# Shaping a minibinder against a HIT family protein

A tryptophan sits on a strand of this target, a HIT family protein from Pseudomonadota, with a tyrosine two positions along and a helix nearby. That patch is the site for an 89-residue minibinder.

Target sequence: MENATAFASHPDKACPFCSLPPSRVAAENSHARWIYDGYPVSAGHSLIIPKRHIGSFFEASDEERQAMLSLLDQAKAVIQQAHQPDAFNIGINDGAAAGQTVPHLHLHLIPRFLGDVADPRGGVRWVIPGKADYWTGR

Starting binder: GKKTRIKKVKLGNKTVEAEIVFDGDKITATVKQAEKFTKMEVLIIAATMMLLDEDGKTTPQNGQLEDATQKKNKDGLWELTLTFKRNKQ

Folding the sequences together gives this model.
Amino acid sequence: MENATAFASHPDKACPFCSLPPSRVAAENSHARWIYDGYPVSAGHSLIIPKRHIGSFFEASDEERQAMLSLLDQAKAVIQQAHQPDAFNIGINDGAAAGQTVPHLHLHLIPRFLGDVADPRGGVRWVIPGKADYWTGR
Amino acid sequence: GKKTRIKKVKLGNKTVEAEIVFDGDKITATVKQAEKFTKMEVLIIAATMMLLDEDGKTTPQNGQLEDATQKKNKDGLWELTLTFKRNKQ
Repeated sequence: MENATAFASHPDKACPFCSLPPSRVAAENSHARWIYDGYPVSAGHSLIIPKRHIGSFFEASDEERQAMLSLLDQAKAVIQQAHQPDAFNIGINDGAAAGQTVPHLHLHLIPRFLGDVADPRGGVRWVIPGKADYWTGR
Repeated sequence: GKKTRIKKVKLGNKTVEAEIVFDGDKITATVKQAEKFTKMEVLIIAATMMLLDEDGKTTPQNGQLEDATQKKNKDGLWELTLTFKRNKQ
């Protein structure tokens, strides 16, 4: 069981994020890995994933959260240079009720490009489609 | 057969040319410049190359980087070689 050191990892062989081939890892730091999403919705769609098998952002230590955010900055800088996105959505599906299907914490970095949808207003509000639009139809 | 494409990649204020060879599931990108490639430059080039298909179009699908090596060649230029394998889904 792990502890104050964030490395006594207990990989779950059934978990695809615990068993990442090294070739899938774009970069990593002390507590996190950056990979590209296997089912990307945009050029550069990335995941920032803690090395330890935890399901929720709220289970992450301060050190793990800091490592994830630092790697997020690095991923954003690379993607900005490679693809020149106009914006990003950043988010976590934290728990099955929020749509988490792999029970290992992963933070999405989704590059956005002008015109990729007709009306981008609302952003993350669309996680509940019937409630997202508060501006149409007054 | 093998297919070859040339792609220009912007690295900050400069542009380099990548020669990309598609051979089945294997993709090899070769890039040359006067200076040793920084870690950031390698990551940018890899990000650009893994989205290209044989027709030169960018798609959101990813391949896997299998190797990245660089060495100074006989002309005094630094030569980066990246090898990718397309994911099969």

The structures here are computed, and each gain or loss in binding is a model's prediction about the interface, not a measurement.

The binder's first helix lays M40, L43 and I44 against the target's helix at V78, while its M50 meets the target's Y36. A binder loop and strand reach the target's P40, S42, S23 and R24. Each step changes the running best, which is initially the starting design.

1. The binder's K10, on its first strand, grazes the target's Q81, and its helix residue L43 rests on the target's V78. How do K10A and L43H together change predicted affinity? They probably lower it sharply, and the model finds no convincing placement for the binder. A polar ring may suit a valine neighbor poorly, though the pair of changes cannot be separated.

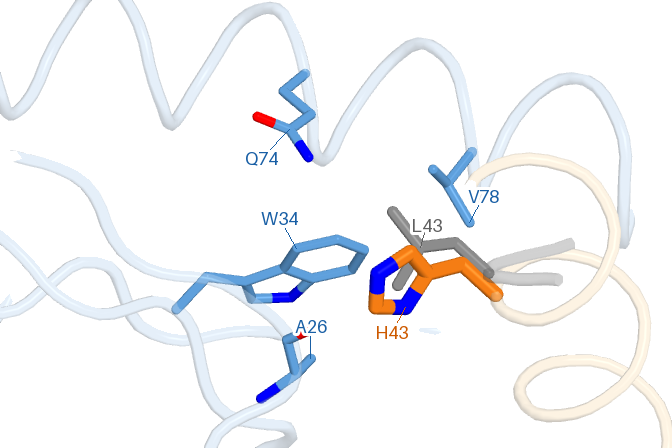
L43H near the target's A26, W34, Q74 and V78, with the old side chain in gray, the new one in orange and target residues in blue. Only one of the repeated predictions is pictured each time, with dashes for its possible hydrogen bonds; the text counts only contacts that most of the models share.

2. L43I swaps the leucine lying against the target's V78 for its isomer. Is this variant predicted to bind less well than the running best? Yes, far less well, again without a reliable docking. Isoleucine is just as greasy but branches closer to the backbone, so shape probably matters here.

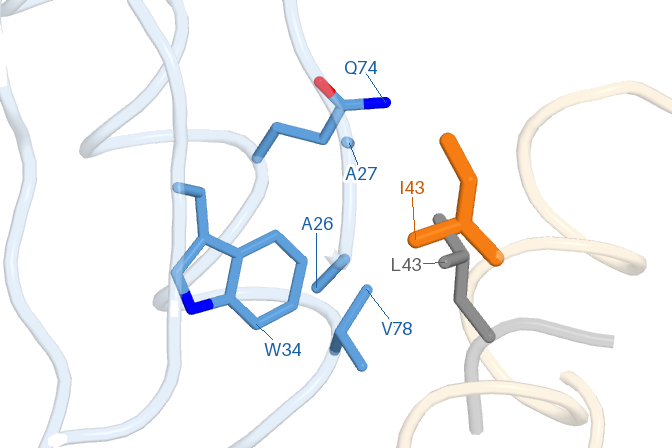
L43I among the target's A26, A27, W34, Q74 and V78.

3. In the binder's loop, Q61 skims the target's P40, while N62 leans on the target's Y36 and hydrogen-bonds to the backbone of its D37. Does Q61A with N62V help or hurt predicted binding? Neither, and the running best stands. A61 still skims P40, and V62 has no lasting contact, which suggests the asparagine's interactions are dispensable.

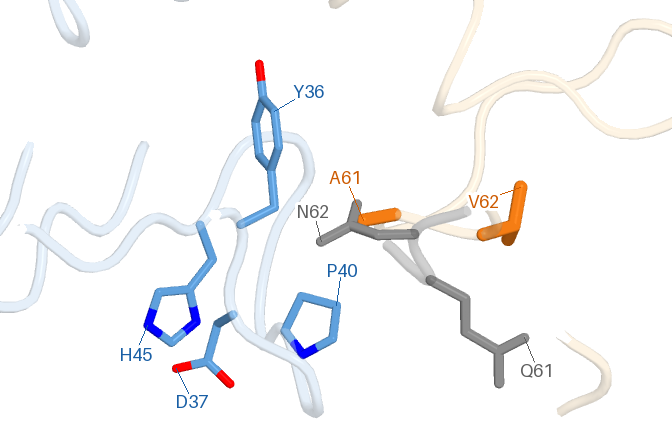
N62V and Q61A beside the target's Y36, D37, P40 and H45.

4. A47, on the binder's helix, lies just within reach of the target's Y36, V78, A82 and H83. What does A47Y do to computed affinity? It probably lowers it a great deal, and no trustworthy complex emerges. Light contact on several sides may mean the alanine occupies a tight space, with no room for an aromatic ring.

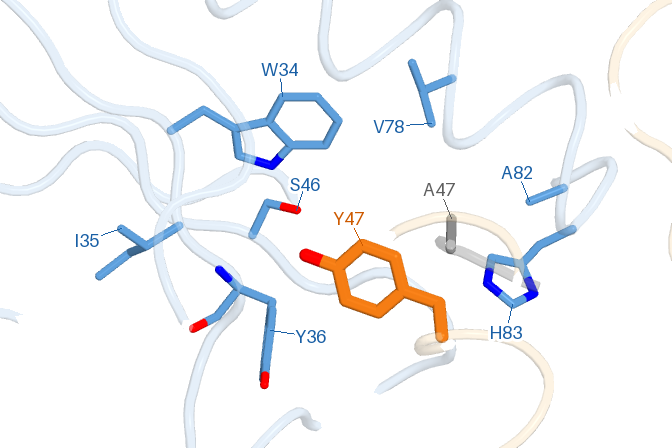
A47Y with the target's W34, Y36, V78, A82 and H83.

5. A47G and Q61G strip two binder side chains that make only glancing contacts, the first with the target's Y36, V78, A82 and H83, the second with its P40. Is weaker binding expected? Yes, much weaker, with the binder's position left uncertain. Glycine can loosen both helices and loops, so either change could be responsible.

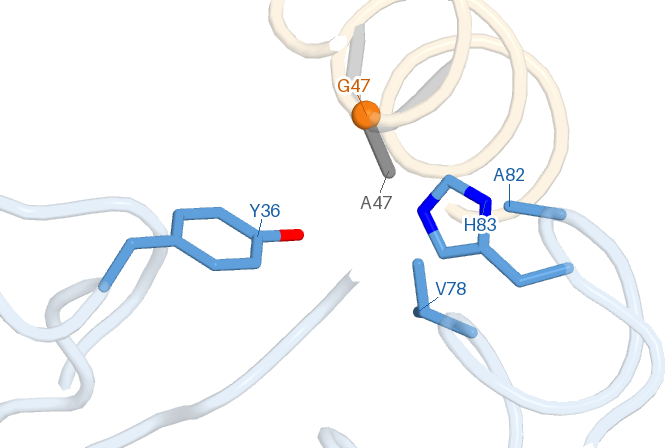
A47G near the target's Y36, V78, A82 and H83, with the variant laid onto the earlier design's pose.

6. L43K puts a lysine where the binder's leucine meets the target's V78. Does it help or hurt in the model? It hurts badly, and the model cannot settle on a bound arrangement. Burying a charge against a nonpolar surface is a likely cost.

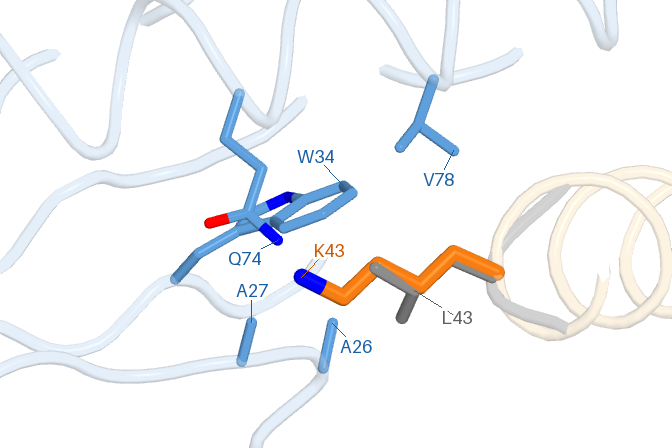
L43K near the target's A26, W34 and V78, with the variant laid onto the earlier design's pose.

7. Farther along the binder's helix, L51 presses against the target's A43 and H83. How does L51S change predicted affinity? It probably raises it greatly, and this variant becomes the running best. The serine only brushes the target's A43, G44 and H83. Leucine may have been too bulky to let the helix seat properly.

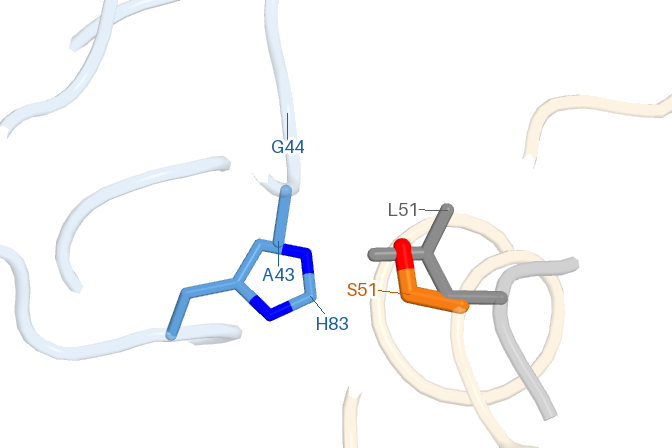
L51S beside the target's A43, G44 and H83.

8. The binder's A47 now makes a backbone hydrogen bond to the target's H83, and its Q61 still grazes the target's P40. With A47N and Q61F, is binding predicted to be weaker than in the running best? Yes, by a wide margin. The binder shifts to a different pose, where N47 meets the target's Y36, P40 and G44 and hydrogen-bonds to the backbone of G44 and H45. F61 finds no consistent partner. Asparagine may not fit the original seat, though neither change is tested alone.

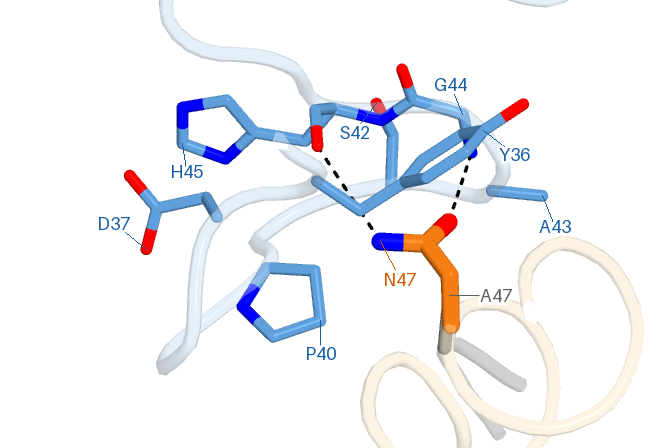
A47N with the target's Y36, P40, G44 and H45, with the old binder laid onto the new pose.

9. The binder's loop residue P60 sits on the target's P40 and S42. Does P60A help or hurt the modeled interface? It helps, and the change is carried forward. Alanine keeps both contacts, while the binder's L43 gains the target's A26 and its Q61 settles onto P40. The binder also gives up hydrogen bonds from K10 to the target's Q81 and from Q64 to the target's S23, along with N62's contact with P40. Releasing proline's backbone constraint may let the interface adjust.

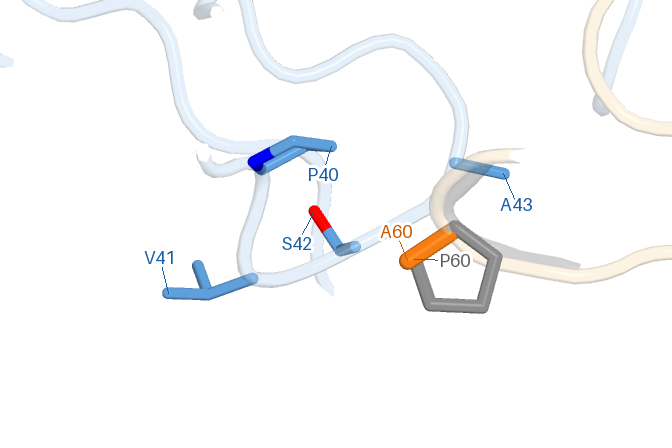
P60A against the target's P40, V41, S42 and A43.

10. G12, in a binder loop, just reaches the target's Q81, and the binder's helix residue I44 nestles against the target's V78, Q81 and A82. How do G12L and I44L affect expected affinity? They probably reduce it steeply. L12 still only grazes Q81, and L44 loses A82, although the binder's L65 gains a backbone hydrogen bond to the target's S23. Either a poorer fit at 44 or the loss of a flexible glycine could explain it.

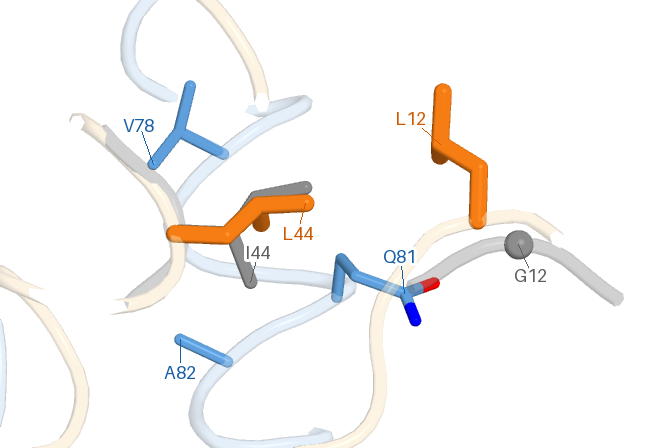
I44L and G12L near the target's V78, Q81 and A82.

11. E66, on the binder's fourth strand, makes faint contact with the target's S23. Is the E66Q variant predicted to bind less well? No, about as well, and the running best keeps its glutamate. Glutamine makes the same faint contact, so the charge seems to matter little at this edge.

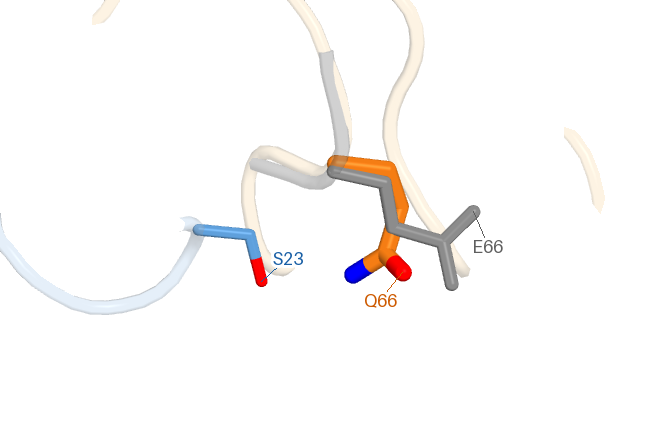
E66Q next to the target's S23.

12. The binder's helix residue M50 lies against the target's Y36. Does M50F help or hurt computed binding? It hurts considerably. Phenylalanine still meets Y36, but the binder's L43 loses the target's A26 and W34, and its Q61 leaves the target's P40. A rigid ring may prop the helix away where flexible methionine can adapt.

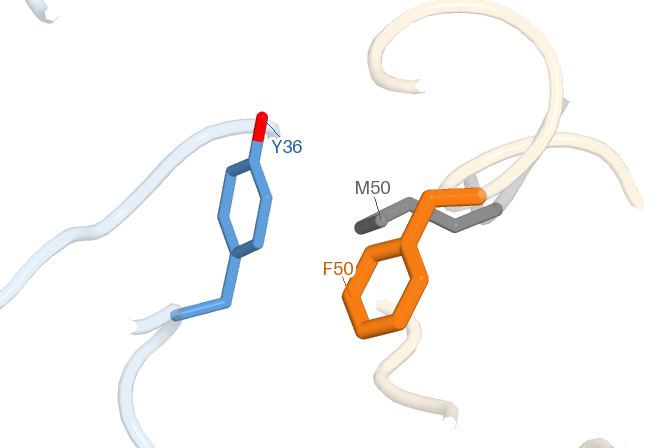
M50F against the target's Y36.

13. In the running best, L43 tucks among the target's A26, W34 and V78, and the strand residue Q64 rests on the target's R24. What do L43Q and Q64F do to predicted affinity? They probably lower it. Q43 keeps only V78, while F64 stays on R24. The binder's A60 and Q61 come off the target's P40 as its N62 moves on, and its G12 gains a backbone hydrogen bond to the target's Q81. Lost nonpolar packing at 43 is a plausible cause, but F64 may contribute.

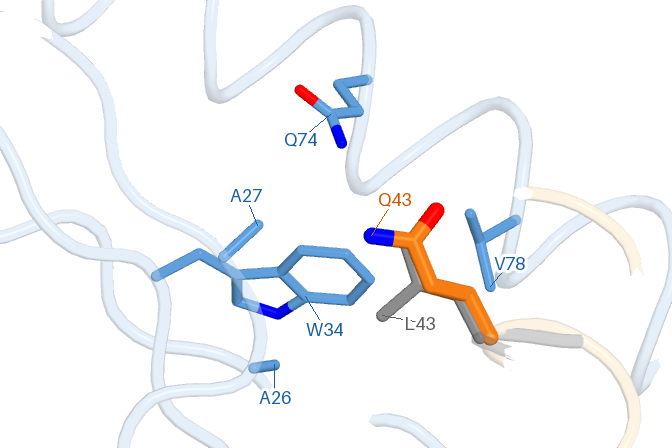
L43Q among the target's A26, A27, W34, Q74 and V78.

14. L43I returns, this time replacing a leucine that contacts the target's A26 and W34 as well as V78. Does the model expect poorer binding than the running best? Yes, far poorer. Isoleucine keeps W34 and V78 but misses A26. New hydrogen bonds from the binder's K10, Q64 and L65 to the target's Q81, R24 and S23, respectively, do not compensate. As in step 2, leucine's shape seems to fit better.

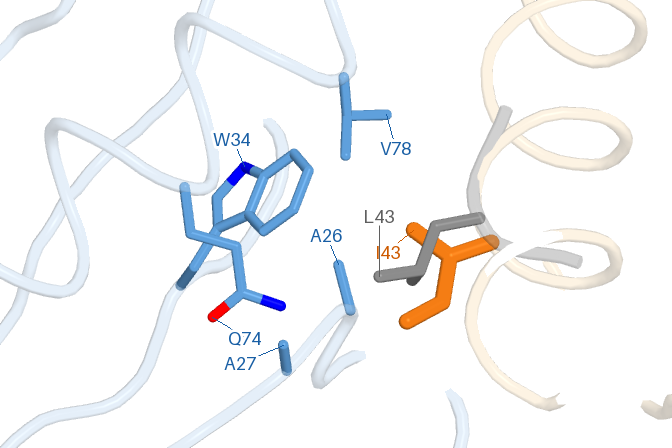
L43I with the target's A26, A27, W34, Q74 and V78.

15. Q64Y places an aromatic ring where the binder's glutamine lies along the target's R24. Does that help or hurt predicted binding? It hurts. Tyrosine covers both S23 and R24 on the target, but the binder's L43 loses the target's A26, and its N62 replaces Q61 on the target's P40. Extra bulk at this edge may nudge the binder out of its seat, which would also fit step 13.

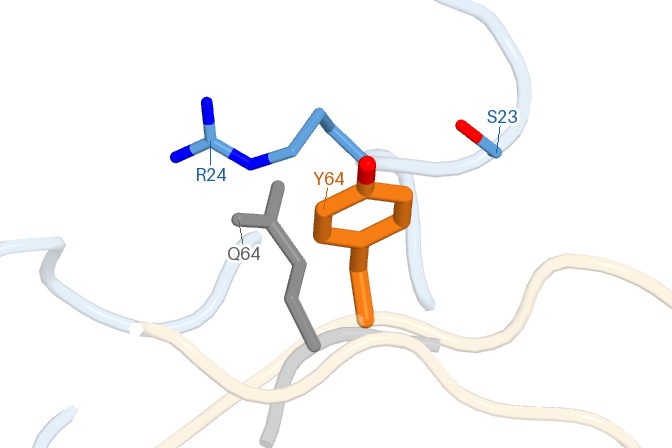
Q64Y beside the target's S23 and R24.

16. The binder's S51 lightly touches the target's A43, G44 and H83, and its N62 now has no regular partner. How do S51T and N62Y change modeled affinity? They probably raise it, and both enter the running best. T51 sits firmly against A43 and H83, Y62 makes no persistent contact, and the binder's Q61 slips off the target's P40. Threonine may fill the space without leucine's crowding, but the gain can only be credited to the pair.

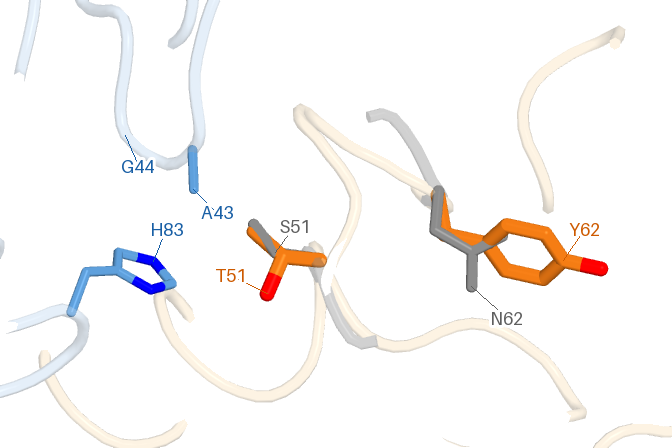
S51T and N62Y, with the target's A43, G44 and H83.

17. The binder's L43 contacts the target's A26, W34 and V78, and its I44 contacts the target's V78, Q81 and A82. Is a variant with L43A and I44T predicted to bind less well? Yes, much less well, and no credible docking remains. Shrinking one side chain and making the other polar probably removes much of the hydrophobic grip around V78.

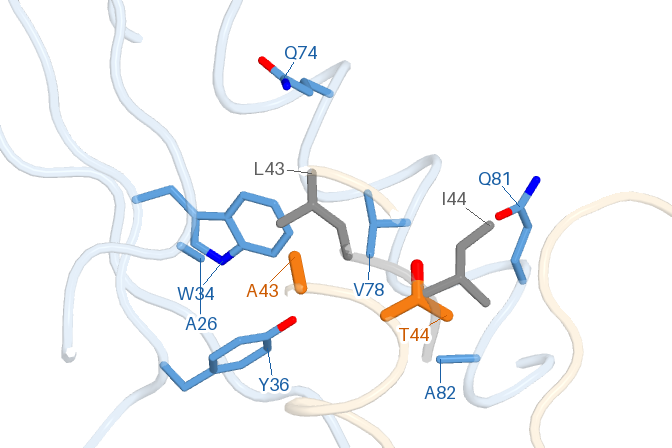
L43A and I44T near the target's A26, W34, V78, Q81 and A82.

18. A47I enlarges the binder alanine whose backbone hydrogen-bonds to the target's H83. Does it help or hurt in the prediction? It hurts a lot. Isoleucine keeps that bond and adds contact with the target's W34, Y36 and A82. The contacts alone do not explain the loss, though crowding would agree with the other enlargements here.

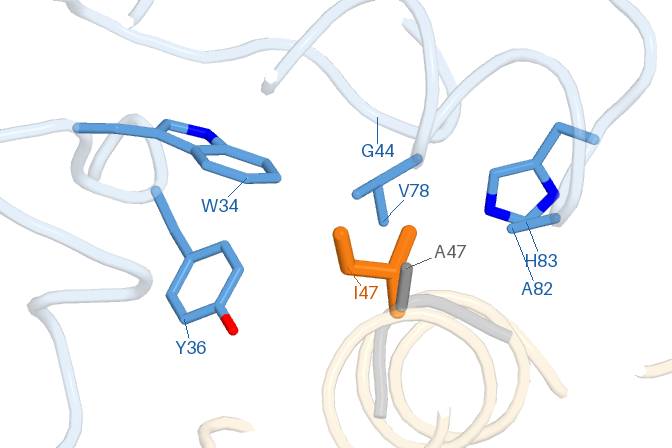
A47I among the target's W34, Y36, V78, A82 and H83.

19. A47W puts the largest side chain on that same binder position, again replacing the alanine bonded to the target's H83. How does computed affinity change? It probably falls sharply, and the model offers no dependable placement. The indole ring is likely too big for the gap between the helix and the target.

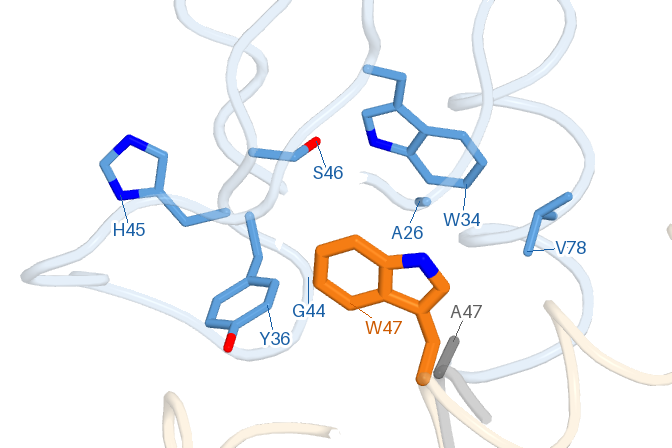
A47W with the target's A26, W34, Y36, G44 and V78.

The best design overall comes from step 16 and differs from the start by L51T, P60A and N62Y. It is predicted to bind far better than the starting design, and the model is confident in its interface.

Final binder: GKKTRIKKVKLGNKTVEAEIVFDGDKITATVKQAEKFTKMEVLIIAATMMTLDEDGKTTAQYGQLEDATQKKNKDGLWELTLTFKRNKQ

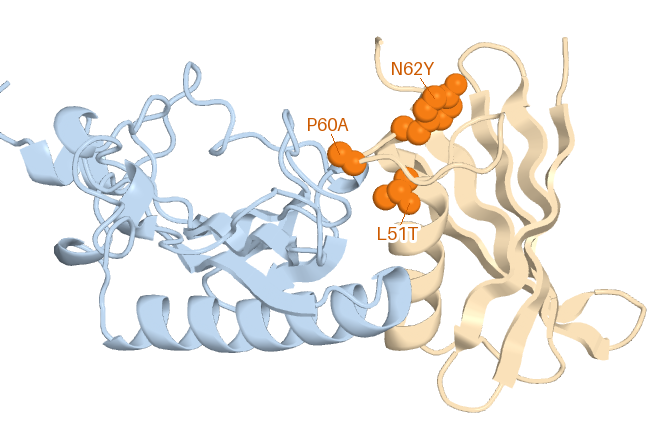
The final complex, with the target in pale blue, the binder in pale orange and the side chains that differ from the start as orange spheres.

For this target, the predictions favor a closely seated helix with precisely sized side chains. The binder's M40, L43 and I44 form a hydrophobic patch around the target's V78. Position 43 wants leucine, which also reaches the target's A26 and W34, and every variant replacing it fares worse. Isoleucine at 44 reaches the target's Q81 and A82, though it is only ever changed alongside another residue.

Farther along the binder's helix, the model prefers alanine at 47, with its backbone bonded to the target's H83, and flexible methionine at 50 against the target's Y36. Position 51 favors a small serine or threonine facing the target's A43 and H83. Beyond the helix, alanine beats proline at 60 on the target's P40 and S42, and glutamine at 64 can hydrogen-bond to the target's R24. Binder positions 62 and 66 look more forgiving.

The predictions argue against polar, charged or differently branched residues at binder position 43, anything larger than alanine at 47, leucine at 51, and aromatic rings at 50 or 64.